Engineer: The target is a ribosome-associated protein from Desulfovibrionaceae, possibly just one domain: MRYDDDDFDPTIKSRSQVKREMHALQKLGERLVSLSPARLKKLGLSDDLYEAVLLAARITDNEGRRRQIQYLGRLMRETDTAAVEALFTEVDEAKALDAARFKRLERWRDGLIAGDAAILDEILAEFPDLDVQRARQLARTAAGEAKKGKPPRSSRELFRILRKHLEQSTCPAALDESGQCDDAASDDTETAS

The starting nanobody is: QVQLQESGGGSVQAGGSLTLSCAASGYTFSNYTIGWFRQAPGKENEGVAAIDGSLDSTTYADSVKGRFTISRDNAKDTVYLRMNSLKPEDTAIYYCASGKMFGISPELYDYWGQGTQVTVSS

Co-folded model of the target and the binder:
């Protein structure tokens, strides 16, 4: 007779759990194929798994690629997947943050085009150095472009200006190793000449 | 400064496959999002796919999901667009572009390539 705790052992899995876990491992393997070799190396994958991922990325045949991804799923069963799962949680959270930033930029641009003073105040609270005269001119032109069915050139430029301000405000502390936030010291001084 | 050069365009029959390459020059390649865009005659420039520089996230236009795959080889400073199951509607000049934000909207991108023609005959 089995020990009673064996019936509730959390390591004992149903058939449905096993199938879901195999599909999840195959999906993780598929996501690995899209990573750069540098990111793959950070995961500390076994040589077999690392080489299998690189091969899958180079297969051009749809059926061959699918078979390789299934093989990746099998290799993933033999791997501690915690580091892989943590990476993709980080990726998904960063994607959500970028999506939120993009919606915020859209809201700002559309609000400026609509002449919403509360939106302008919100932007100025975050970017006091915004060129308000230029932003208002672009907003007026963008509204005119929209009414006439013209290409939205001014709307896109307004978005780009706001995006550059946002990039500068979020960048300097995060990139010590490269200093590649368009080195803000050089970008705006040329307009004075 | 990033400079971008597309290659791999050409003519193919519907249902066929083609792989585009975007070669970048510059030390900041791994810090940039690379996007593929296309412009058919008489149409606006539209986003096709993008791959983030720091996190290797990808996104695709709905019209190409499941058919196109974007990938990056940082050792070669090159981004690829593998296009399968091509349709006549995919006929366009294809451009690669780079920017610091992730997405397929052209206003996110600062540097643009010269373009390569893809023609899909029915």
């Amino acid at each position: 007779m089995r020990y009673d705790d064996d019936d509730f052992d959390p390591t004992i899995k149903s058939r449905s759990q096993v199938k879901r876990e195999m599909h999840a491992l195959q999906k993780l393997g598929e996501r690995l194929v899209s990573l750069s070799p540098a990111r793959l190396k950070k995961l500390g994958l076994s040589d077999d798994l690392y080489e299998a991922v690189l091969l899958a990325a180079r297969i051009t045949d749809n059926e061959g690629r699918r078979r390789q991804i299934q093989y990746l799923g099998r290799l993933m069963r033999e791997t501690d997947t915690a580091a892989v799962e943590a990476l993709f949680t980080e990726v998904d959270e960063a994607k959500a943050l970028d999506a939120a930033r993009f919606k915020r930029l859209e809201r700002w641009r559309d609000g400026l085009i609509a002449g919403d003073a509360a939106i302008l105040d919100e932007i100025l609270a975050e970017f006091p150095d915004l060129d308000v005269q230029r932003a208002r001119q672009l907003a007026r032109t963008a509204a005119g472009e929209a009414k006439k069915g013209k290409p939205p050139r001014s709307s896109r430029e307004l978005f780009r200006i706001l995006r550059k301000h946002l990039e500068q405000s979020t960048c300097p502390a995060a990139l010590d190793e490269s200093g590649q936030c368009d080195d803000a010291a050089s970008d705006d001084t040329e307009t004075a000449s | 400064q990033v400079q971008l050069q597309e290659s791999g365009g050409g003519s193919v029959q519907a249902g066929g496959s083609l792989t585009l390459s975007c070669a970048a020059s510059g030390y900041t390649f791994s810090n940039y999002t690379i996007g593929w865009f296309r412009q058919a005659p008489g149409k606006e420039n539209e986003g096709v796919a993008a791959i983030d520089g720091s996190l290797d996230s990808t996104t695709y236009a709905d019209s190409v999901k499941g058919r196109f795959t974007i990938s990056r080889d940082n050792a070669k400073d090159t981004v690829y667009l593998r296009m399968n199951s091509l349709k006549p509607e995919d006929t366009a000049i294809y451009y690669c572009a780079s920017g610091k934000m992730f997405g397929i909207s052209p206003e996110l991108y600062d540097y643009w390539g010269q373009g390569t023609q893809v023609t899909v005959s029915s």

With residues numbered sequentially along each chain, how does it sit?

Analyst: Every structure and binding effect here is computed, with no experiment behind it. The binder lies against a mostly helical surface. In CDR3, M101 touches target L105 and R163, binder F102 meets target K95, S105 rests on target F102, and L108 covers target F102 and F159. Binder E107 forms a salt bridge with target R109, and D110 with target R163 and K164. CDR2's D56 hydrogen-bonds to target S36, and framework E44 pairs with target R156.

Engineer: The first round is D56H, replacing that hydrogen-bond partner of target S36. What happens?

Analyst: Predicted binding is essentially unchanged, so the start remains the current lead. The pose shifts and histidine leans on target L35, perhaps offsetting the lost bond.

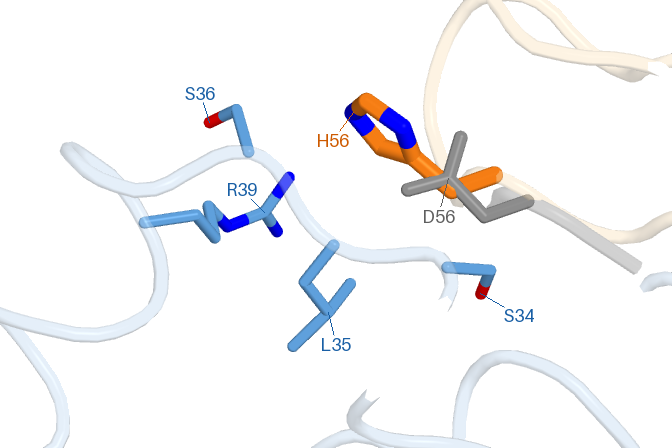
Binder edit D56H near target S34, L35, S36 and R39, with the old side chain gray, the new one orange and target residues blue. Here and below, any dashes link polar atoms that lie close in one sampled model; the text follows the consensus of the predictions, so the two can differ.

Engineer: Next come S54Y and D110W. In the binder, CDR2's S54 grazes target R39, while D110 pairs with target R163 and K164.

Analyst: The pair is computed to be unfavorable, with no reliable placement of the binder. Tryptophan cannot form those salt bridges and tyrosine adds bulk, so either could be responsible.

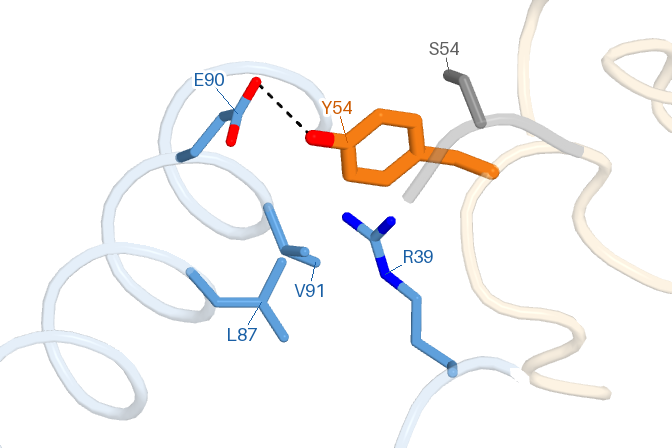
S54Y near target R39, L87, E90 and V91.

Engineer: What about N31L with Y32F in CDR1? N31 brushes target S178, and Y32 has no lasting contact.

Analyst: Predicted binding is reduced, and the pose becomes uncertain. Both edits remove polar groups, but such sparse contacts don't explain the loss.

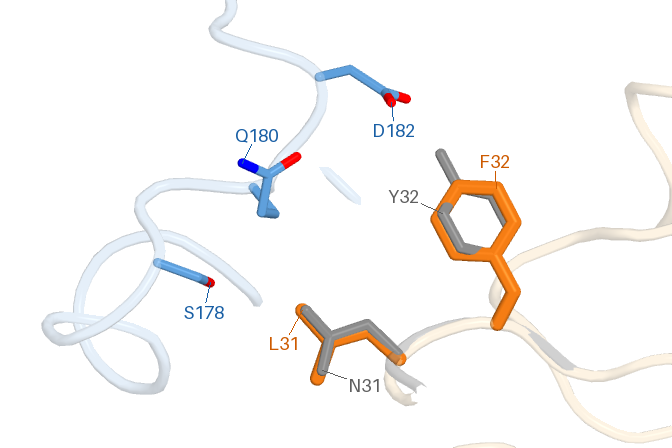
N31L and Y32F laid onto the earlier pose, near target S178, Q180 and D182.

Engineer: L108V shortens the CDR3 leucine lying against target F102 and F159.

Analyst: That is computed to be unfavorable, and no dependable pose emerges. Valine, shorter and branched near the backbone, probably covers the two rings less well.

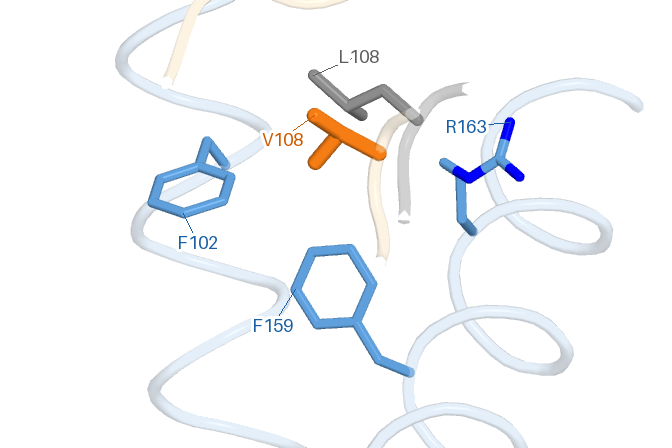
L108V beside target F102, F159 and R163.

Engineer: And S105L? That binder serine also rests on target F102.

Analyst: Predicted binding is reduced, leaving the placement unresolved. Leucine generally suits an aromatic neighbor, but there may be too little room here.

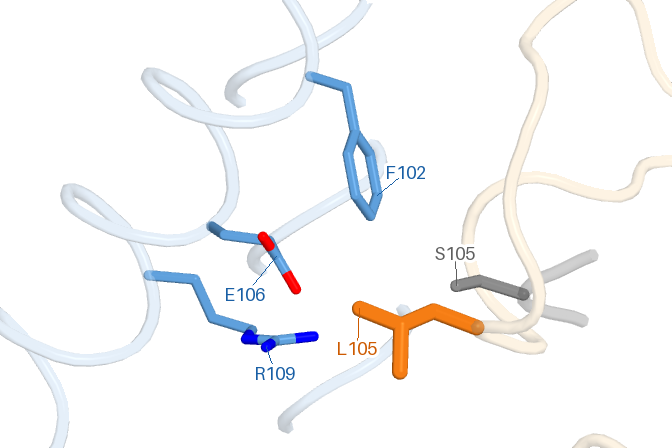
S105L beside target F102, E106 and R109.

Engineer: Now S54W with D110S, replacing the light touch on target R39 and the salt bridges to target R163 and K164.

Analyst: Together they are computed to be unfavorable, without a trustworthy pose. Serine lacks the charge that suits this basic patch, though the tryptophan could equally be the cause.

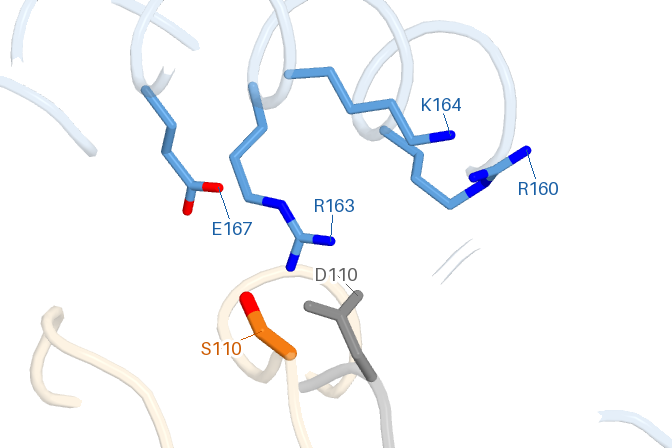
D110S near target R160, R163, K164 and E167.

Engineer: K100L changes a CDR3 lysine that only just reaches target E167.

Analyst: Predicted binding is reduced, and the binder has no clear position. Lysine may offer a useful attraction to that glutamate, although the contact is thin evidence.

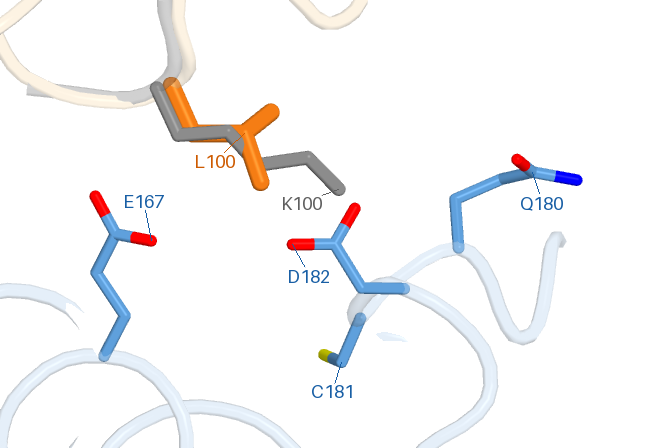
K100L laid onto the earlier pose, near target E167, Q180, C181 and D182.

Engineer: How does S54W fare alone, where serine skims target R39?

Analyst: It is computed to be unfavorable, again with an uncertain pose. A large ring seems to fit poorly here. That could account for both earlier pairs, so the value of binder D110 remains untested in isolation.

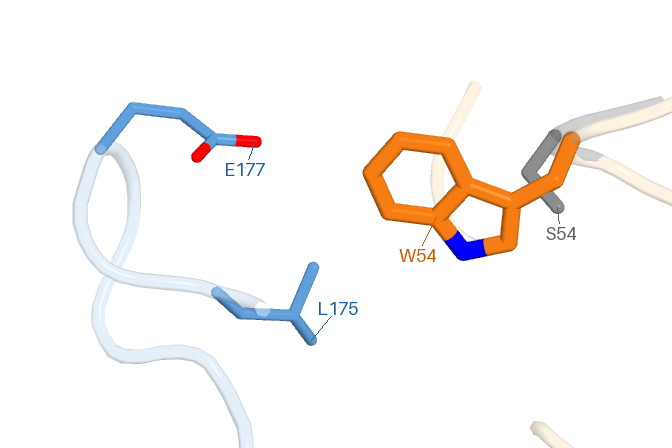
S54W laid onto the earlier pose, near target L175 and E177.

Engineer: The next round combines Y32V in CDR1 with G53L in CDR2. Neither original residue holds a steady target contact.

Analyst: Predicted binding is improved, and both edits enter the current lead. Neither new side chain makes a lasting contact, but the pose shifts and binder S54 gains a backbone hydrogen bond with target R39. The pair may reshape the loops, though I can't credit either edit alone.

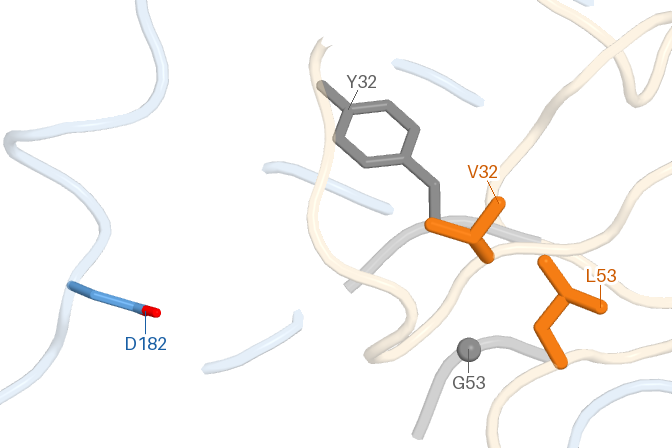
Y32V and G53L, shown with target D182.

Engineer: On that design, what does P106K do? This CDR3 proline lightly touches target R156 and R160.

Analyst: Predicted binding is sharply reduced, and no reliable pose remains. Lysine brings positive charge toward two arginines and removes proline's backbone constraint, and both plausibly hurt.

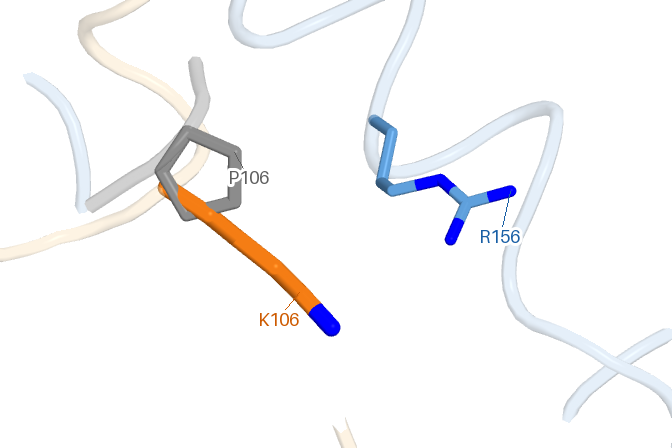
P106K near target R156.

Engineer: L55I alters a CDR2 leucine nestled against target V91 and A94.

Analyst: The swap is computed to be unfavorable. In a shifted pose, isoleucine keeps target V91 but loses A94, despite a new hydrogen bond from binder S57 to target K95. Leucine's shape apparently fits this hydrophobic spot better.

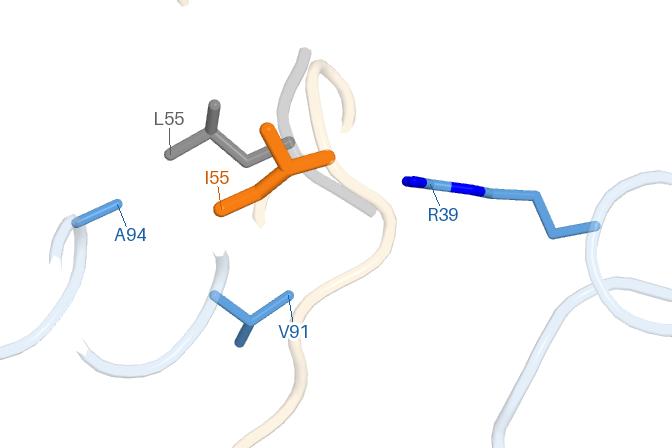
L55I near target R39, V91 and A94, with the old binder laid onto the new pose.

Engineer: Then L55F with D56Y? L55 has those same partners, and in the current lead D56 touches target S34 and L35 and hydrogen-bonds to the S36 backbone.

Analyst: Predicted binding is reduced. Phenylalanine retains only target V91, and tyrosine only target S34. As the pose moves, binder S57 bonds to target K95, but binder E44 loses its salt bridge with target R156. The rings may be too bulky together.

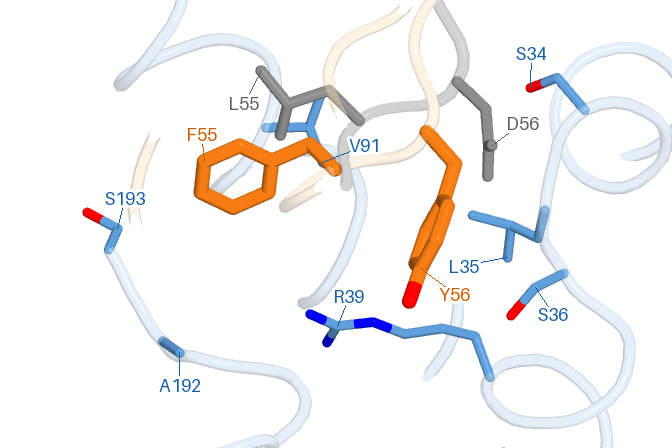
L55F and D56Y near target S34, L35, S36, R39 and V91.

Engineer: E107D shortens a CDR3 acid. The glutamate pairs with target R109, lies against R156 and F159, and makes a backbone hydrogen bond with R163.

Analyst: This is computed to be favorable and joins the current lead. The pose shifts, and aspartate keeps the target F159 and R163 contacts while losing R109 and R156. A shorter acid might let the loop settle better, but the contacts alone don't explain the gain.

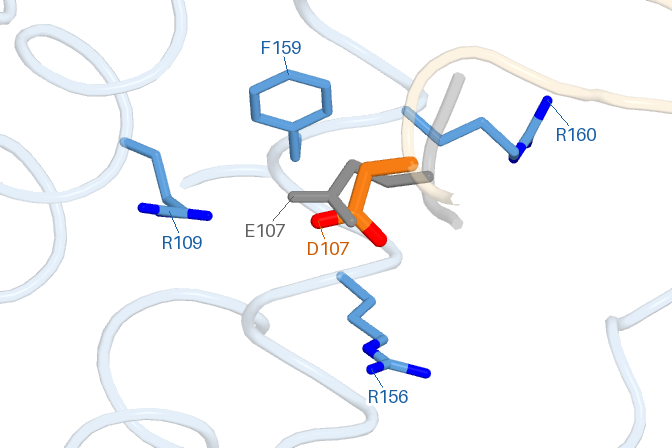
E107D among target R109, R156, F159 and R160.

Engineer: What of S54T with L108I? S54 has its backbone bond with target R39, and L108 covers target F102 and F159.

Analyst: The combination is computed to be strongly unfavorable. Those contacts survive a shift in pose, and isoleucine even adds target R163, so they offer no explanation. Both new residues branch near the backbone, which could strain either loop.

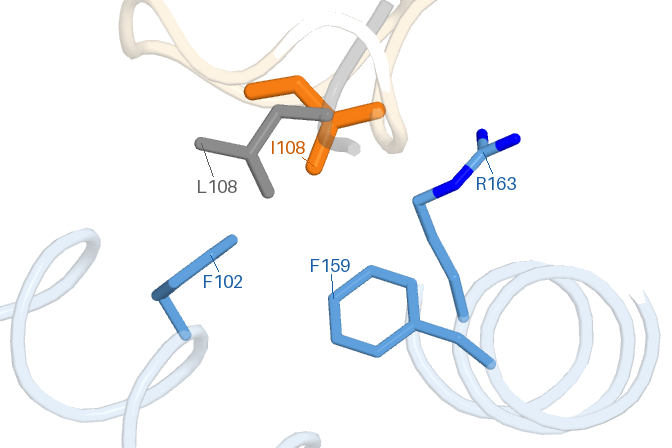
L108I beside target F102, F159 and R163.

Engineer: F29S and T33V change CDR1 residues with no persistent target contact.

Analyst: Predicted binding is improved, so the current lead takes both. Neither new residue engages the target steadily. An indirect effect on loop shape is possible, but the contacts reveal no cause.

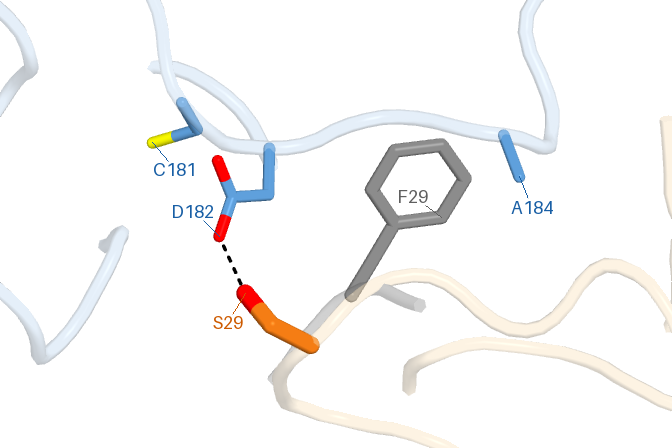
F29S near target C181, D182 and A184.

Engineer: Now M101L with Y111F in CDR3. The methionine spans target R101, L105, R163 and E167, while Y111 has no stable contact.

Analyst: These are computed to be unfavorable. Leucine keeps only target R163 and E167, and phenylalanine makes no steady contact. Methionine's flexible reach probably matters, though losing the tyrosine hydroxyl may contribute.

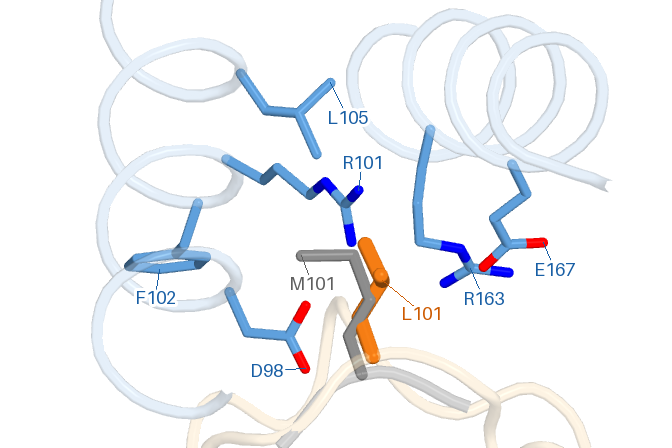
M101L among target D98, R101, F102, L105, R163 and E167.

Engineer: And D56E? The aspartate now touches target L35 and R39, and hydrogen-bonds to both the side chain and backbone of S36.

Analyst: Predicted binding is about the same, and the current lead keeps aspartate. Glutamate preserves the bonds to target S36 and rests against S36 and R39, suggesting either acid can serve.

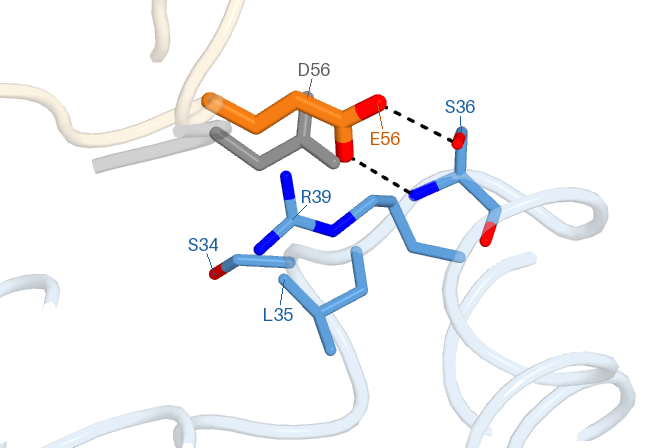
D56E beside target S34, L35, S36 and R39.

Engineer: Which design comes out best overall?

Analyst: The one carrying F29S, Y32V, T33V, G53L and E107D. Its predicted binding is greatly improved over the start, with moderate confidence in the interface. Its sequence is: QVQLQESGGGSVQAGGSLTLSCAASGYTSSNVVIGWFRQAPGKENEGVAAIDLSLDSTTYADSVKGRFTISRDNAKDTVYLRMNSLKPEDTAIYYCASGKMFGISPDLYDYWGQGTQVTVSS

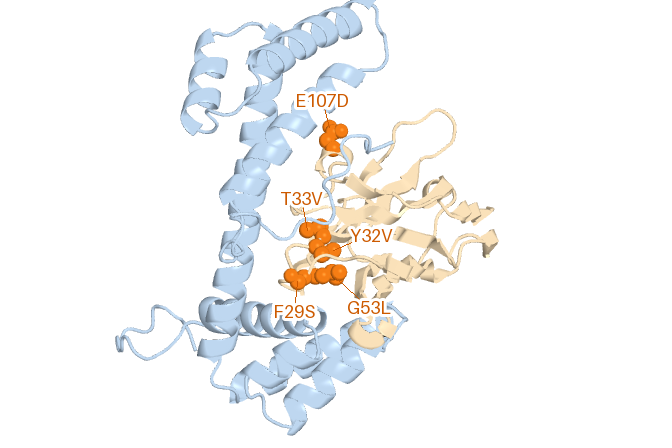
The final complex, with the target pale blue, the binder pale orange and side chains differing from the start as orange spheres.

Engineer: So what does this target want from a binder?

Analyst: The predictions favor a CDR3 that fits the hydrophobic patch of target F102, L105 and F159, using flexible methionine at binder 101, small serine at 105 and leucine at 108. Binder F102 lies against target K95 and D98. For the basic residues nearby, they favor aspartate over glutamate at 107 and proline over lysine at 106. Binder D110 pairs with target R163 and K164, though it also sits near the like charge of E167.

In CDR2, they favor serine at 54, bonding through backbone with target R39, leucine at 55, and an acid at 56 for target S36, although histidine is tolerated there. The edits retained at binder 29, 32, 33 and 53 appear to help indirectly, and only their paired effects are known. The predictions argue against large rings at 54, leucine at 100 or 105, and valine or isoleucine in place of the interface leucines, with isoleucine at 108 seen only alongside another edit.